# Minibinder design against a Solanum reverse transcriptase zinc-binding domain-containing protein

The surface covered by this 77-residue minibinder was a mostly helical face of the target, rich in aromatic and aliphatic side chains. The target was a reverse transcriptase zinc-binding domain-containing protein from Solanum, possibly a single domain of it. All structures and effects on binding described here were predicted by computer, and none was measured.

Target sequence: MRRKFQIVNRCYMCLCNSESINHLFLHCTVATGLWNMFFSLFGLTWVMPRSLREAFVCWSSWKVGKSVKHIWSLVPACILWCLWTERNKRCFDGTPTPIFTFKARCLITLFGWVNLSPVLSVDSFLEFISSIDLCC

Starting binder: MAKKIKLTKEQKEKYEKYFSSPKEFEDFVIFISGFADEGYDVDELFELKREFSKLFPNKSPAEALEALRKELLADAA

In silico complex, binder last:
Amino acid sequence: MRRKFQIVNRCYMCLCNSESINHLFLHCTVATGLWNMFFSLFGLTWVMPRSLREAFVCWSSWKVGKSVKHIWSLVPACILWCLWTERNKRCFDGTPTPIFTFKARCLITLFGWVNLSPVLSVDSFLEFISSIDLCC
Amino acid sequence: MAKKIKLTKEQKEKYEKYFSSPKEFEDFVIFISGFADEGYDVDELFELKREFSKLFPNKSPAEALEALRKELLADAA
Repeated sequence: MRRKFQIVNRCYMCLCNSESINHLFLHCTVATGLWNMFFSLFGLTWVMPRSLREAFVCWSSWKVGKSVKHIWSLVPACILWCLWTERNKRCFDGTPTPIFTFKARCLITLFGWVNLSPVLSVDSFLEFISSIDLCC
Repeated sequence: MAKKIKLTKEQKEKYEKYFSSPKEFEDFVIFISGFADEGYDVDELFELKREFSKLFPNKSPAEALEALRKELLADAA
């Protein structure tokens, strides 16, 4: 049985705050670490948005070099997927992946996706965010 | 500017075996060359790639987002 997002549920990633979509995917110290890592890797600085919707709007409007635009477009999905799968691992198995290993897993996931050569559109991300906002 | 990392002959012989094709190996070398200055050790990156090959995602980015959407909506019910 899956755990529901509720104000009394502690975040399995940081154990410091209630779990919510915006906390898990953006404001949790683990999530913040991933976003900052990827911005740093592209040589960019960012002011952390208040919501995941704002993050995706910002991400879609960012001007990056043509040679890395393909990779850049995959980063948000990579972050969300890796956070969710690690959160589930901790929830059901109770064994956290060490942070260095987790960040490396995120990079390796991105590499695998780049080799598949898919491109995610801004519309796909906004549709995704809209669907989960109706829940929350 | 980031430069392509240089591997010793011994490193190439060892790490090429971690990949299913020489093209994948070369692509990985190019990929991690862009990130080597972020404090990752090259040897550690190759060992982590080997360990995570067993966990390599079966899903495309679009499939991963769809799976995530379904799980979040089910949990919100």

At the start, the binder's second and third helices lay over target Leu107, Ile108 and Phe111, while its fourth lay along target Trp81, Trp84 and Phe128. Each trial altered the working design, meaning the best one so far, and was compared with it. All changes were in the binder.

Trial 1. Glu38Met, Lys59Met and Ala67Lys together raised computed binding and entered the working design. In the second helix, Glu38 had hydrogen-bonded to target Ser40, whereas Met38 lay against target Met37 and Leu107, a plausible match for its nonpolar side chain. Loop residue 59 kept its contact with target Trp81 and its backbone hydrogen bond to Trp113, and residue 67 also stayed on Trp81. No change could be credited individually.

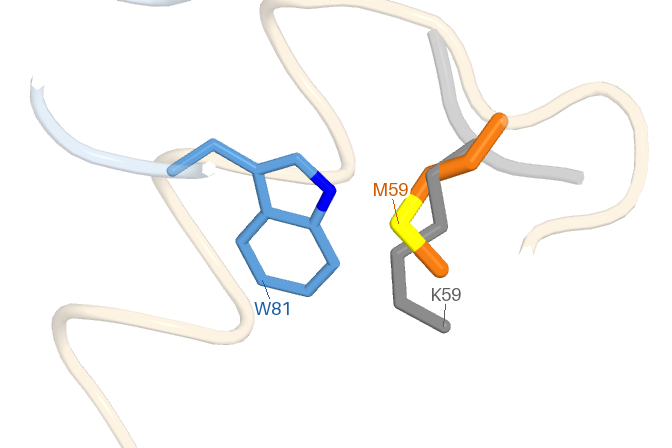
Lys59Met beside target Trp81, with the old side chain gray, the new one orange and target residues blue. Only one of the repeated predictions is pictured each time, with dashes for its possible hydrogen bonds; the description keeps to bonds found in a majority of the models.

Trial 2. With Asp27Ala and Tyr40Pro, computed binding went down. Asp27 had rested on target Phe111, and loop residue Tyr40 had both packed against target Phe100 and Ala104 and hydrogen-bonded to their backbone. Proline lacks the reach and the hydroxyl for that role, but the variant could not be placed reliably, and either change may have mattered.

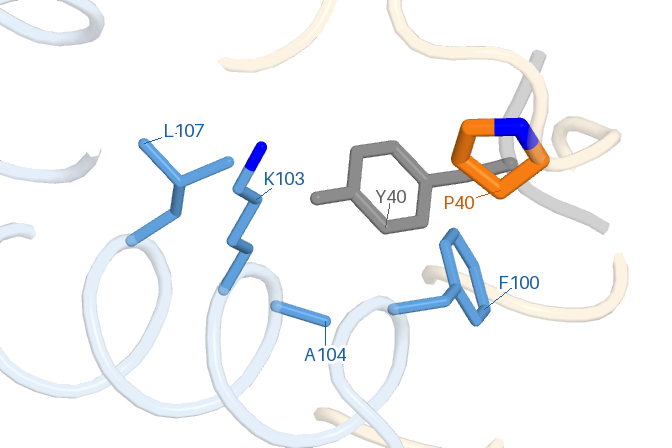
Tyr40Pro near target Phe100, Lys103, Ala104 and Leu107.

Trial 3. Tyr40Leu and Leu73Phe lowered computed binding. Leucine stayed hydrophobic but could not supply Tyr40's side-chain hydrogen bonding, while Leu73, in the fourth helix, had only grazed target Ser131. The new complex was too uncertain to show which substitution was responsible.

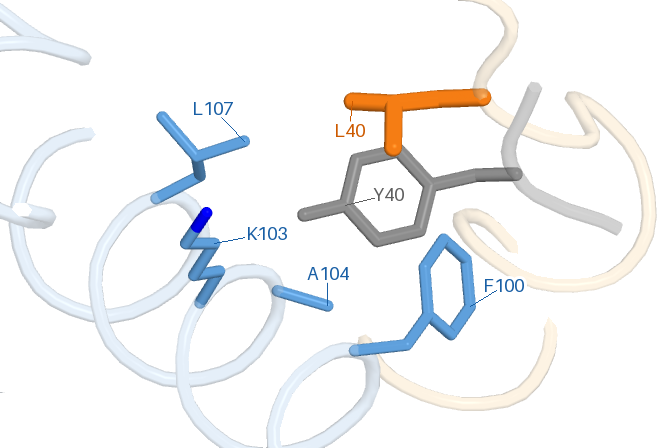
Tyr40Leu with target Phe100, Lys103, Ala104 and Leu107.

Trial 4. Computed binding fell after Arg69Leu. This fourth-helix arginine had lain against target Phe128, and no dependable arrangement emerged for the variant. Arginine's length or charged tip may have suited the spot better than a short, branched hydrocarbon.

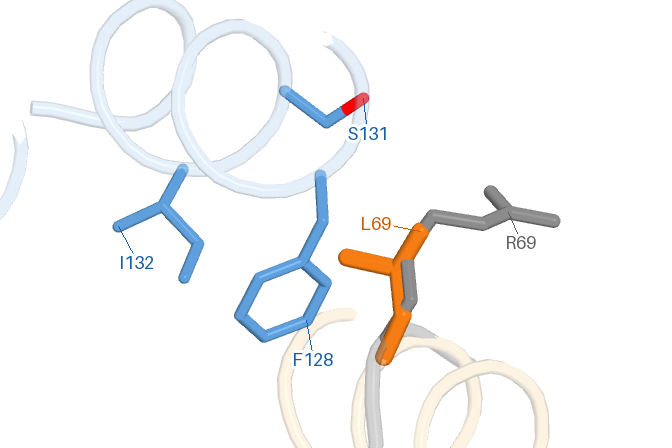
Arg69Leu near target Phe128, Ser131 and Ile132.

Trial 5. Tyr40Phe, Leu65Tyr and Ala76Lys sent computed binding down sharply, leaving the binder's position unresolved. Phe40 retained the ring but lost the hydroxyl. Leu65 had nestled among target Ala77, Phe125 and Phe128, where tyrosine may have been too large or polar. Ala76 had brushed target Arg2, Arg3 and Lys4, which could repel a lysine. These possible causes could not be separated.

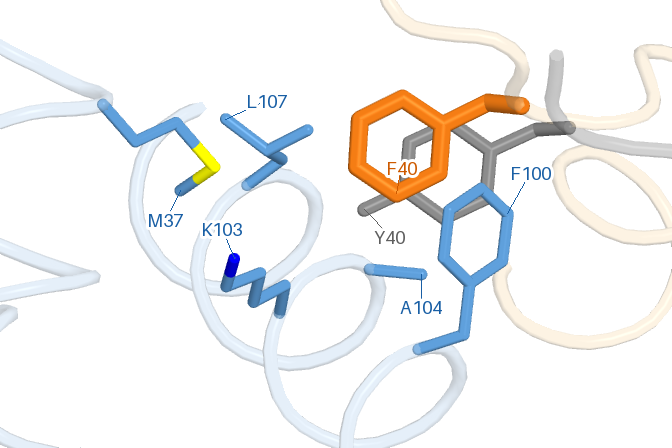
Tyr40Phe among target Met37, Phe100, Lys103, Ala104 and Leu107.

Trial 6. For Met38Glu with Glu44Asp, computed binding went down. The first change put a charge back where methionine had met target Met37 and Leu107, and the second shortened a third-helix residue that had hardly reached target Thr101. The result was consistent with a nonpolar preference at 38, although the paired change and an unreliable model left that unproven.

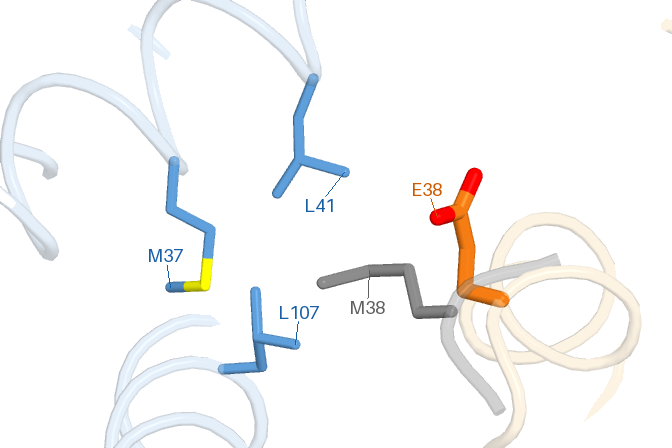
Met38Glu near target Met37, Leu41 and Leu107.

Trial 7. The combination of Asp27Glu, Lys49Gln and Arg69Gln reduced computed binding. The original residues had all leaned on hydrophobic target side chains: Asp27 on Phe111, Lys49 on Ile108 and Phe111, and Arg69 on Phe128. The shorter glutamines may have covered less of that surface, but the prediction gave no trustworthy contacts to check.

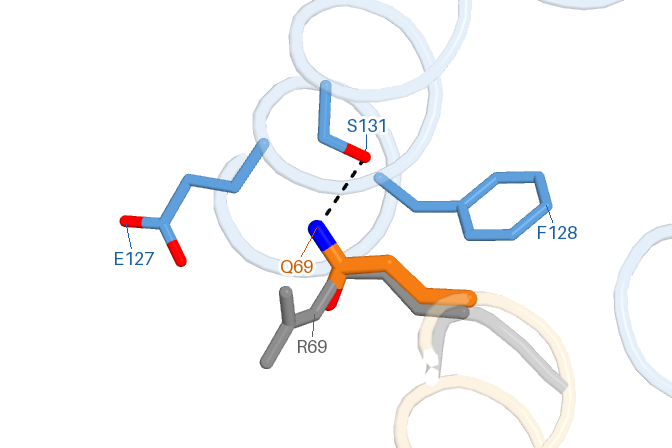
Arg69Gln near target Glu127, Phe128 and Ser131.

Trial 8. Leu73Met brought computed binding down. Leucine had made only a glancing contact with target Ser131, whereas methionine packed against Cys135 at the target's C-terminus. The contacts did not explain the loss.

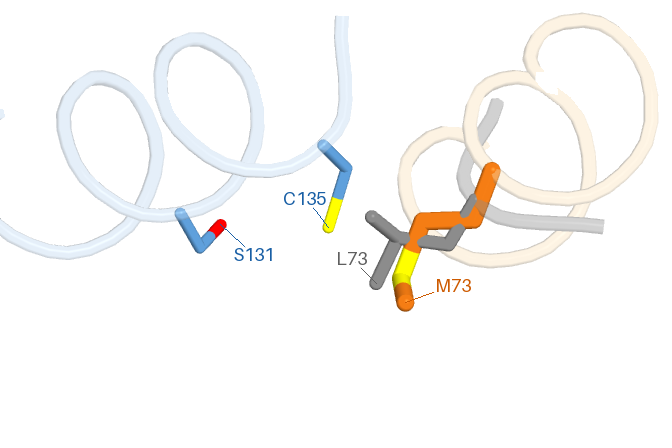
Leu73Met beside target Ser131 and Cys135.

Trial 9. Computed binding went up with Glu24Met and Phe52Tyr, and both were kept. Met24 removed a charge beside target Phe111, though it only skimmed that residue and Asn115. In the third helix, residue 52 shifted from target Arg105 and Ile108 to Thr109, a neighbour compatible with a hydroxyl. Binder Leu48 also gained contact with target Ile108, and binder Pro61 with target Pro118, so the benefit may have been spread across the interface.

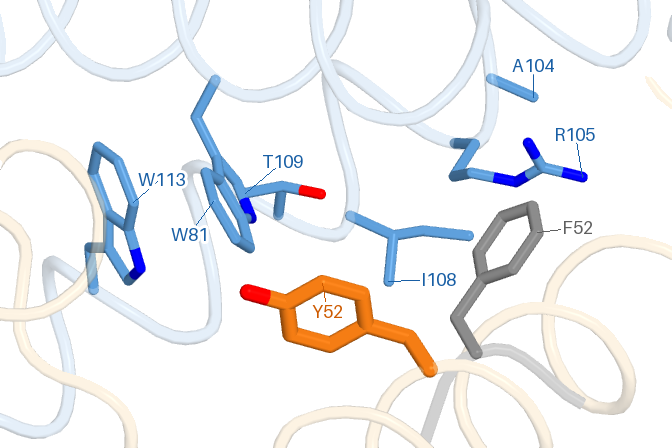
Phe52Tyr among target Trp81, Ala104, Arg105, Ile108, Thr109 and Trp113.

Trial 10. Thr8Ser left computed binding about level and was not kept. Neither side chain at this loop position had lasting contact with the target. Elsewhere, binder Asp75 came near the similarly charged target Glu19, with no evident net cost.

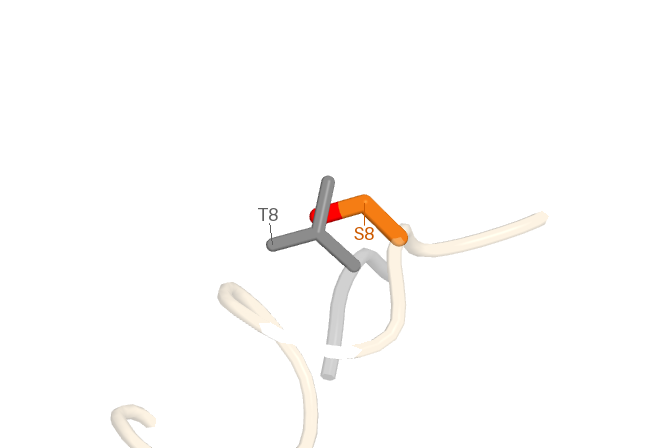
Thr8Ser, with no target residue close enough to be drawn.

Trial 11. Lys49Tyr and Lys54Glu, both in the third helix, increased computed binding and were carried forward. Tyr49 met the same target residues as the lysine, Ile108 and Phe111, but offered them a broad, uncharged ring. Binder Met24 settled onto target Phe111, and binder Tyr52 reached target Gly112. Residue 54 stayed clear of the target, making Tyr49 the likelier contributor, though it was never tested alone.

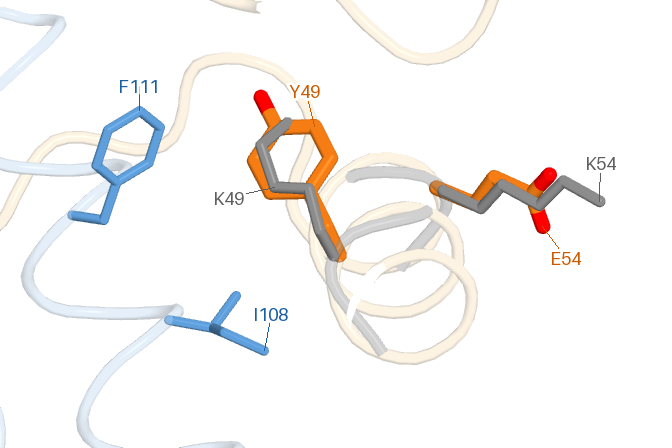
Lys49Tyr and Lys54Glu, shown with target Ile108 and Phe111.

Trial 12. Met24Phe caused a large drop in computed binding. Methionine had fitted against target Phe111 and Asn115, while the variant found no convincing placement. A rigid ring may have been unable to fit where the flexible chain had.

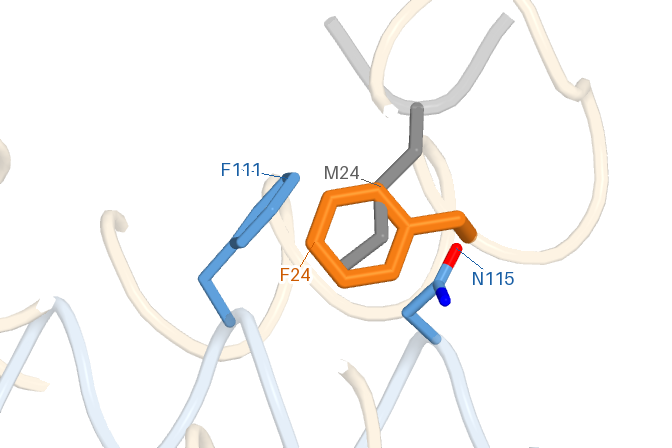
Met24Phe by target Phe111 and Asn115, with the variant laid onto the earlier design's pose.

Trial 13. After Ala62Glu, computed binding was essentially unchanged, and the working design retained alanine. The longer side chain turned a marginal contact with target Leu120 into packing, and binder Leu72 gained target Phe25. Placing a charge beside leucine may have offset the added contact.

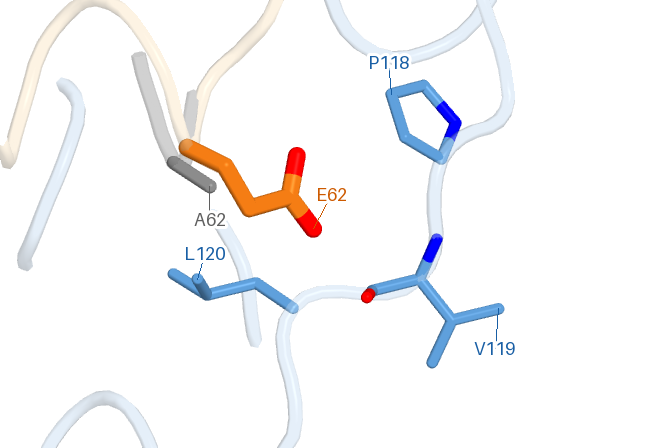
Ala62Glu beside target Pro118, Val119 and Leu120.

Trial 14. Asn58Ser took computed binding down. Both versions of this loop residue scarcely reached target Leu116. However, binder Glu44 lost a hydrogen bond to target Thr101 and binder Tyr52 lost contact with target Gly112, suggesting an indirect effect through the loop's shape.

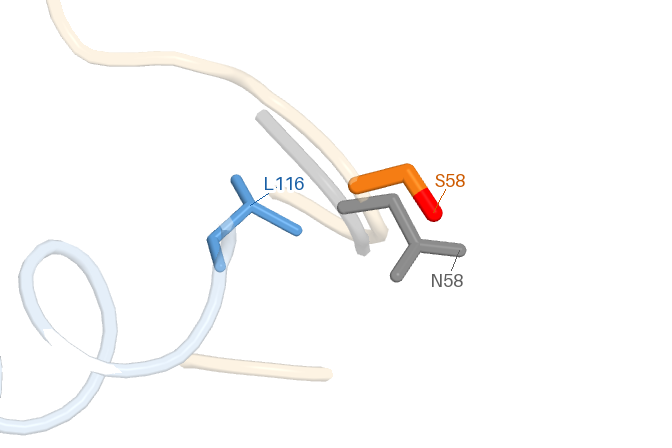
Asn58Ser next to target Leu116.

Trial 15. With Phe28Tyr, computed binding rose, and the change joined the working design. The second-helix ring kept target Ile108 and Phe111 and added Leu107. Nearby, binder Ser20 hydrogen-bonded to target Asn115, binder Lys23 hydrogen-bonded to the backbone of target Ser67, and binder Met24 reached target Val114. Contacts from the third helix to target Thr101 and Thr109 were lost. No hydrogen bond to the target appeared for the new hydroxyl, so the gain probably came from a reseating of the binder.

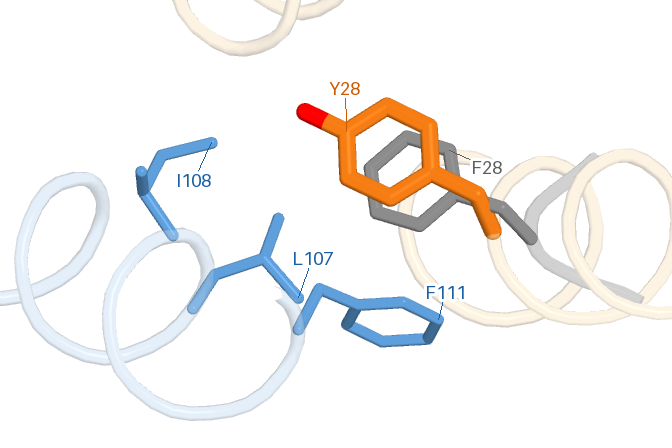
Phe28Tyr against target Leu107, Ile108 and Phe111, with the old binder laid onto the new pose.

Trial 16. Phe31Val and Pro61Ile drove computed binding steeply down. Phe31 had filled a hydrophobic patch of target Leu41, Phe42, Ile71, Leu107 and Phe111, with which valine made no stable contact. At the start of the fourth helix, Ile61 kept target Trp113, lost Pro118 and gained Leu74, Ala77 and Ser117, the last with a backbone hydrogen bond. The contacts that binder Ser20, Lys23 and Met24 had just acquired also vanished. Losing the Phe31 ring seemed the likeliest cause, though it was not isolated.

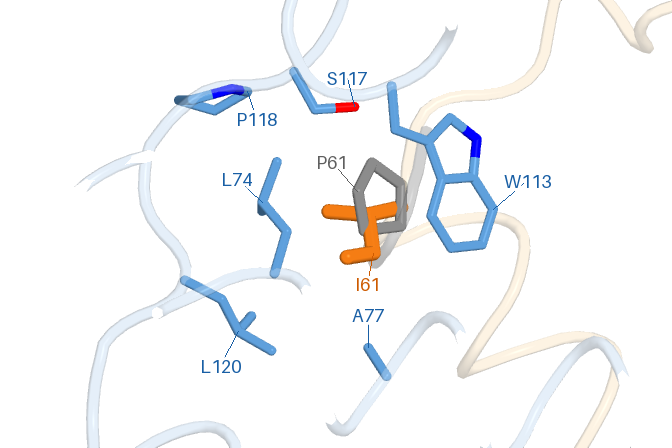
Pro61Ile among target Leu74, Ala77, Trp113, Ser117, Pro118 and Leu120.

Trial 17. Computed binding went far down with Leu68Tyr. This fourth-helix leucine had sat in a pocket of target Phe25, Leu80, Trp81, Trp84 and Phe128. The variant's placement was uncertain, but a longer ring with a polar tip probably suited that enclosed, nonpolar space poorly.

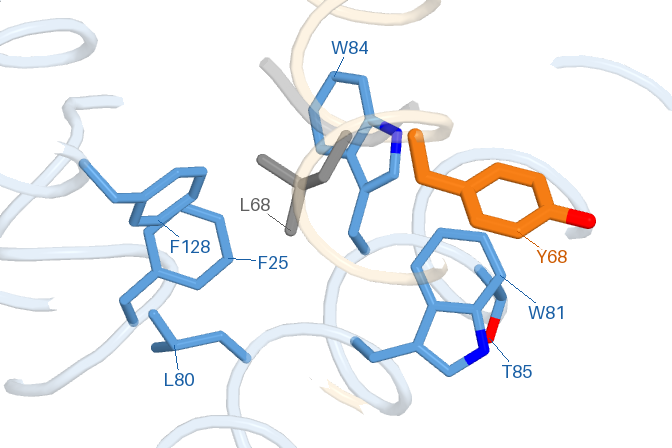
Leu68Tyr among target Phe25, Leu80, Trp81, Trp84, Thr85 and Phe128, with the variant laid onto the earlier design's pose.

Trial 18. Met1Ile with Leu72Val produced a large fall in computed binding. Residue 1 lost its faint contact with target Phe42 and Gly43. The shorter Val72 still met target Trp84 and Ile132 but no longer reached Ile21. The contacts gained in trial 15 by binder Ser20, Lys23 and Met24 disappeared too, suggesting a wider shift that could not be assigned to either change.

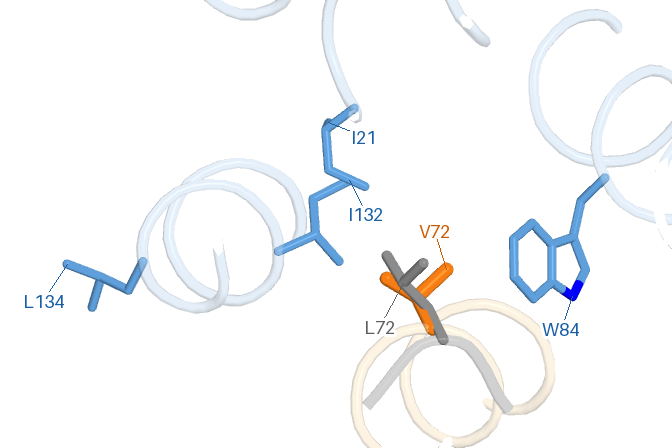
Leu72Val near target Ile21, Trp84, Ile132 and Leu134.

The best design overall came from trial 15 and carried Glu24Met, Phe28Tyr, Glu38Met, Lys49Tyr, Phe52Tyr, Lys54Glu, Lys59Met and Ala67Lys. Its computed binding was far above that of the starting binder, and its interface was predicted with confidence.

Final binder: MAKKIKLTKEQKEKYEKYFSSPKMFEDYVIFISGFADMGYDVDELFELYREYSELFPNMSPAEALEKLRKELLADAA

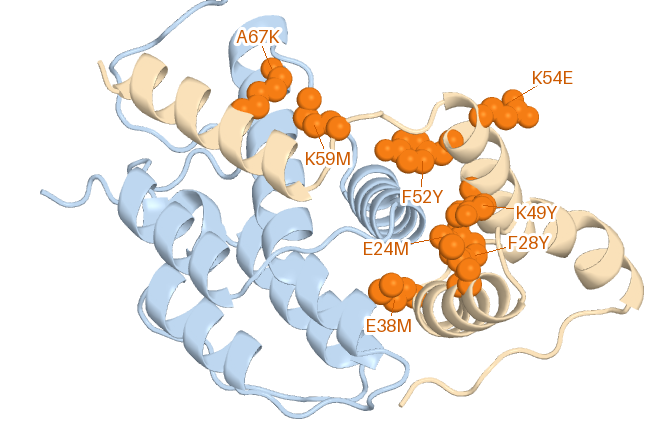
The whole final complex, with the target pale blue, the binder pale orange and the side chains that differ from the start as orange spheres.

The predictions favored covering two hydrophobic regions of the target with well-fitted side chains. Around target Leu107, Ile108 and Phe111, they favored aromatic binder residues Tyr28, Phe31, Tyr49 and Tyr52, with flexible methionine at 24. Toward target Met37 and Phe100, the preferred design had Met38 and Tyr40, the latter hydrogen-bonding to the target backbone. Around target Trp81, Trp84 and Phe128, the predictions favored binder leucines at 65, 68 and 72, flanked by the long side chains of Met59, Lys67 and Arg69. Polar contacts bordered these regions, including binder Glu71 with target Trp84 and Asn88, and binder Asp75 with target Arg87.

Among single changes, the predictions argued most strongly against phenylalanine at 24 and tyrosine at 68, and also against leucine at 69, methionine at 73 and serine at 58. Replacing Tyr40, enlarging Leu65, or shrinking Phe31 or Leu72 also looked unfavorable, although those changes were only tried alongside others.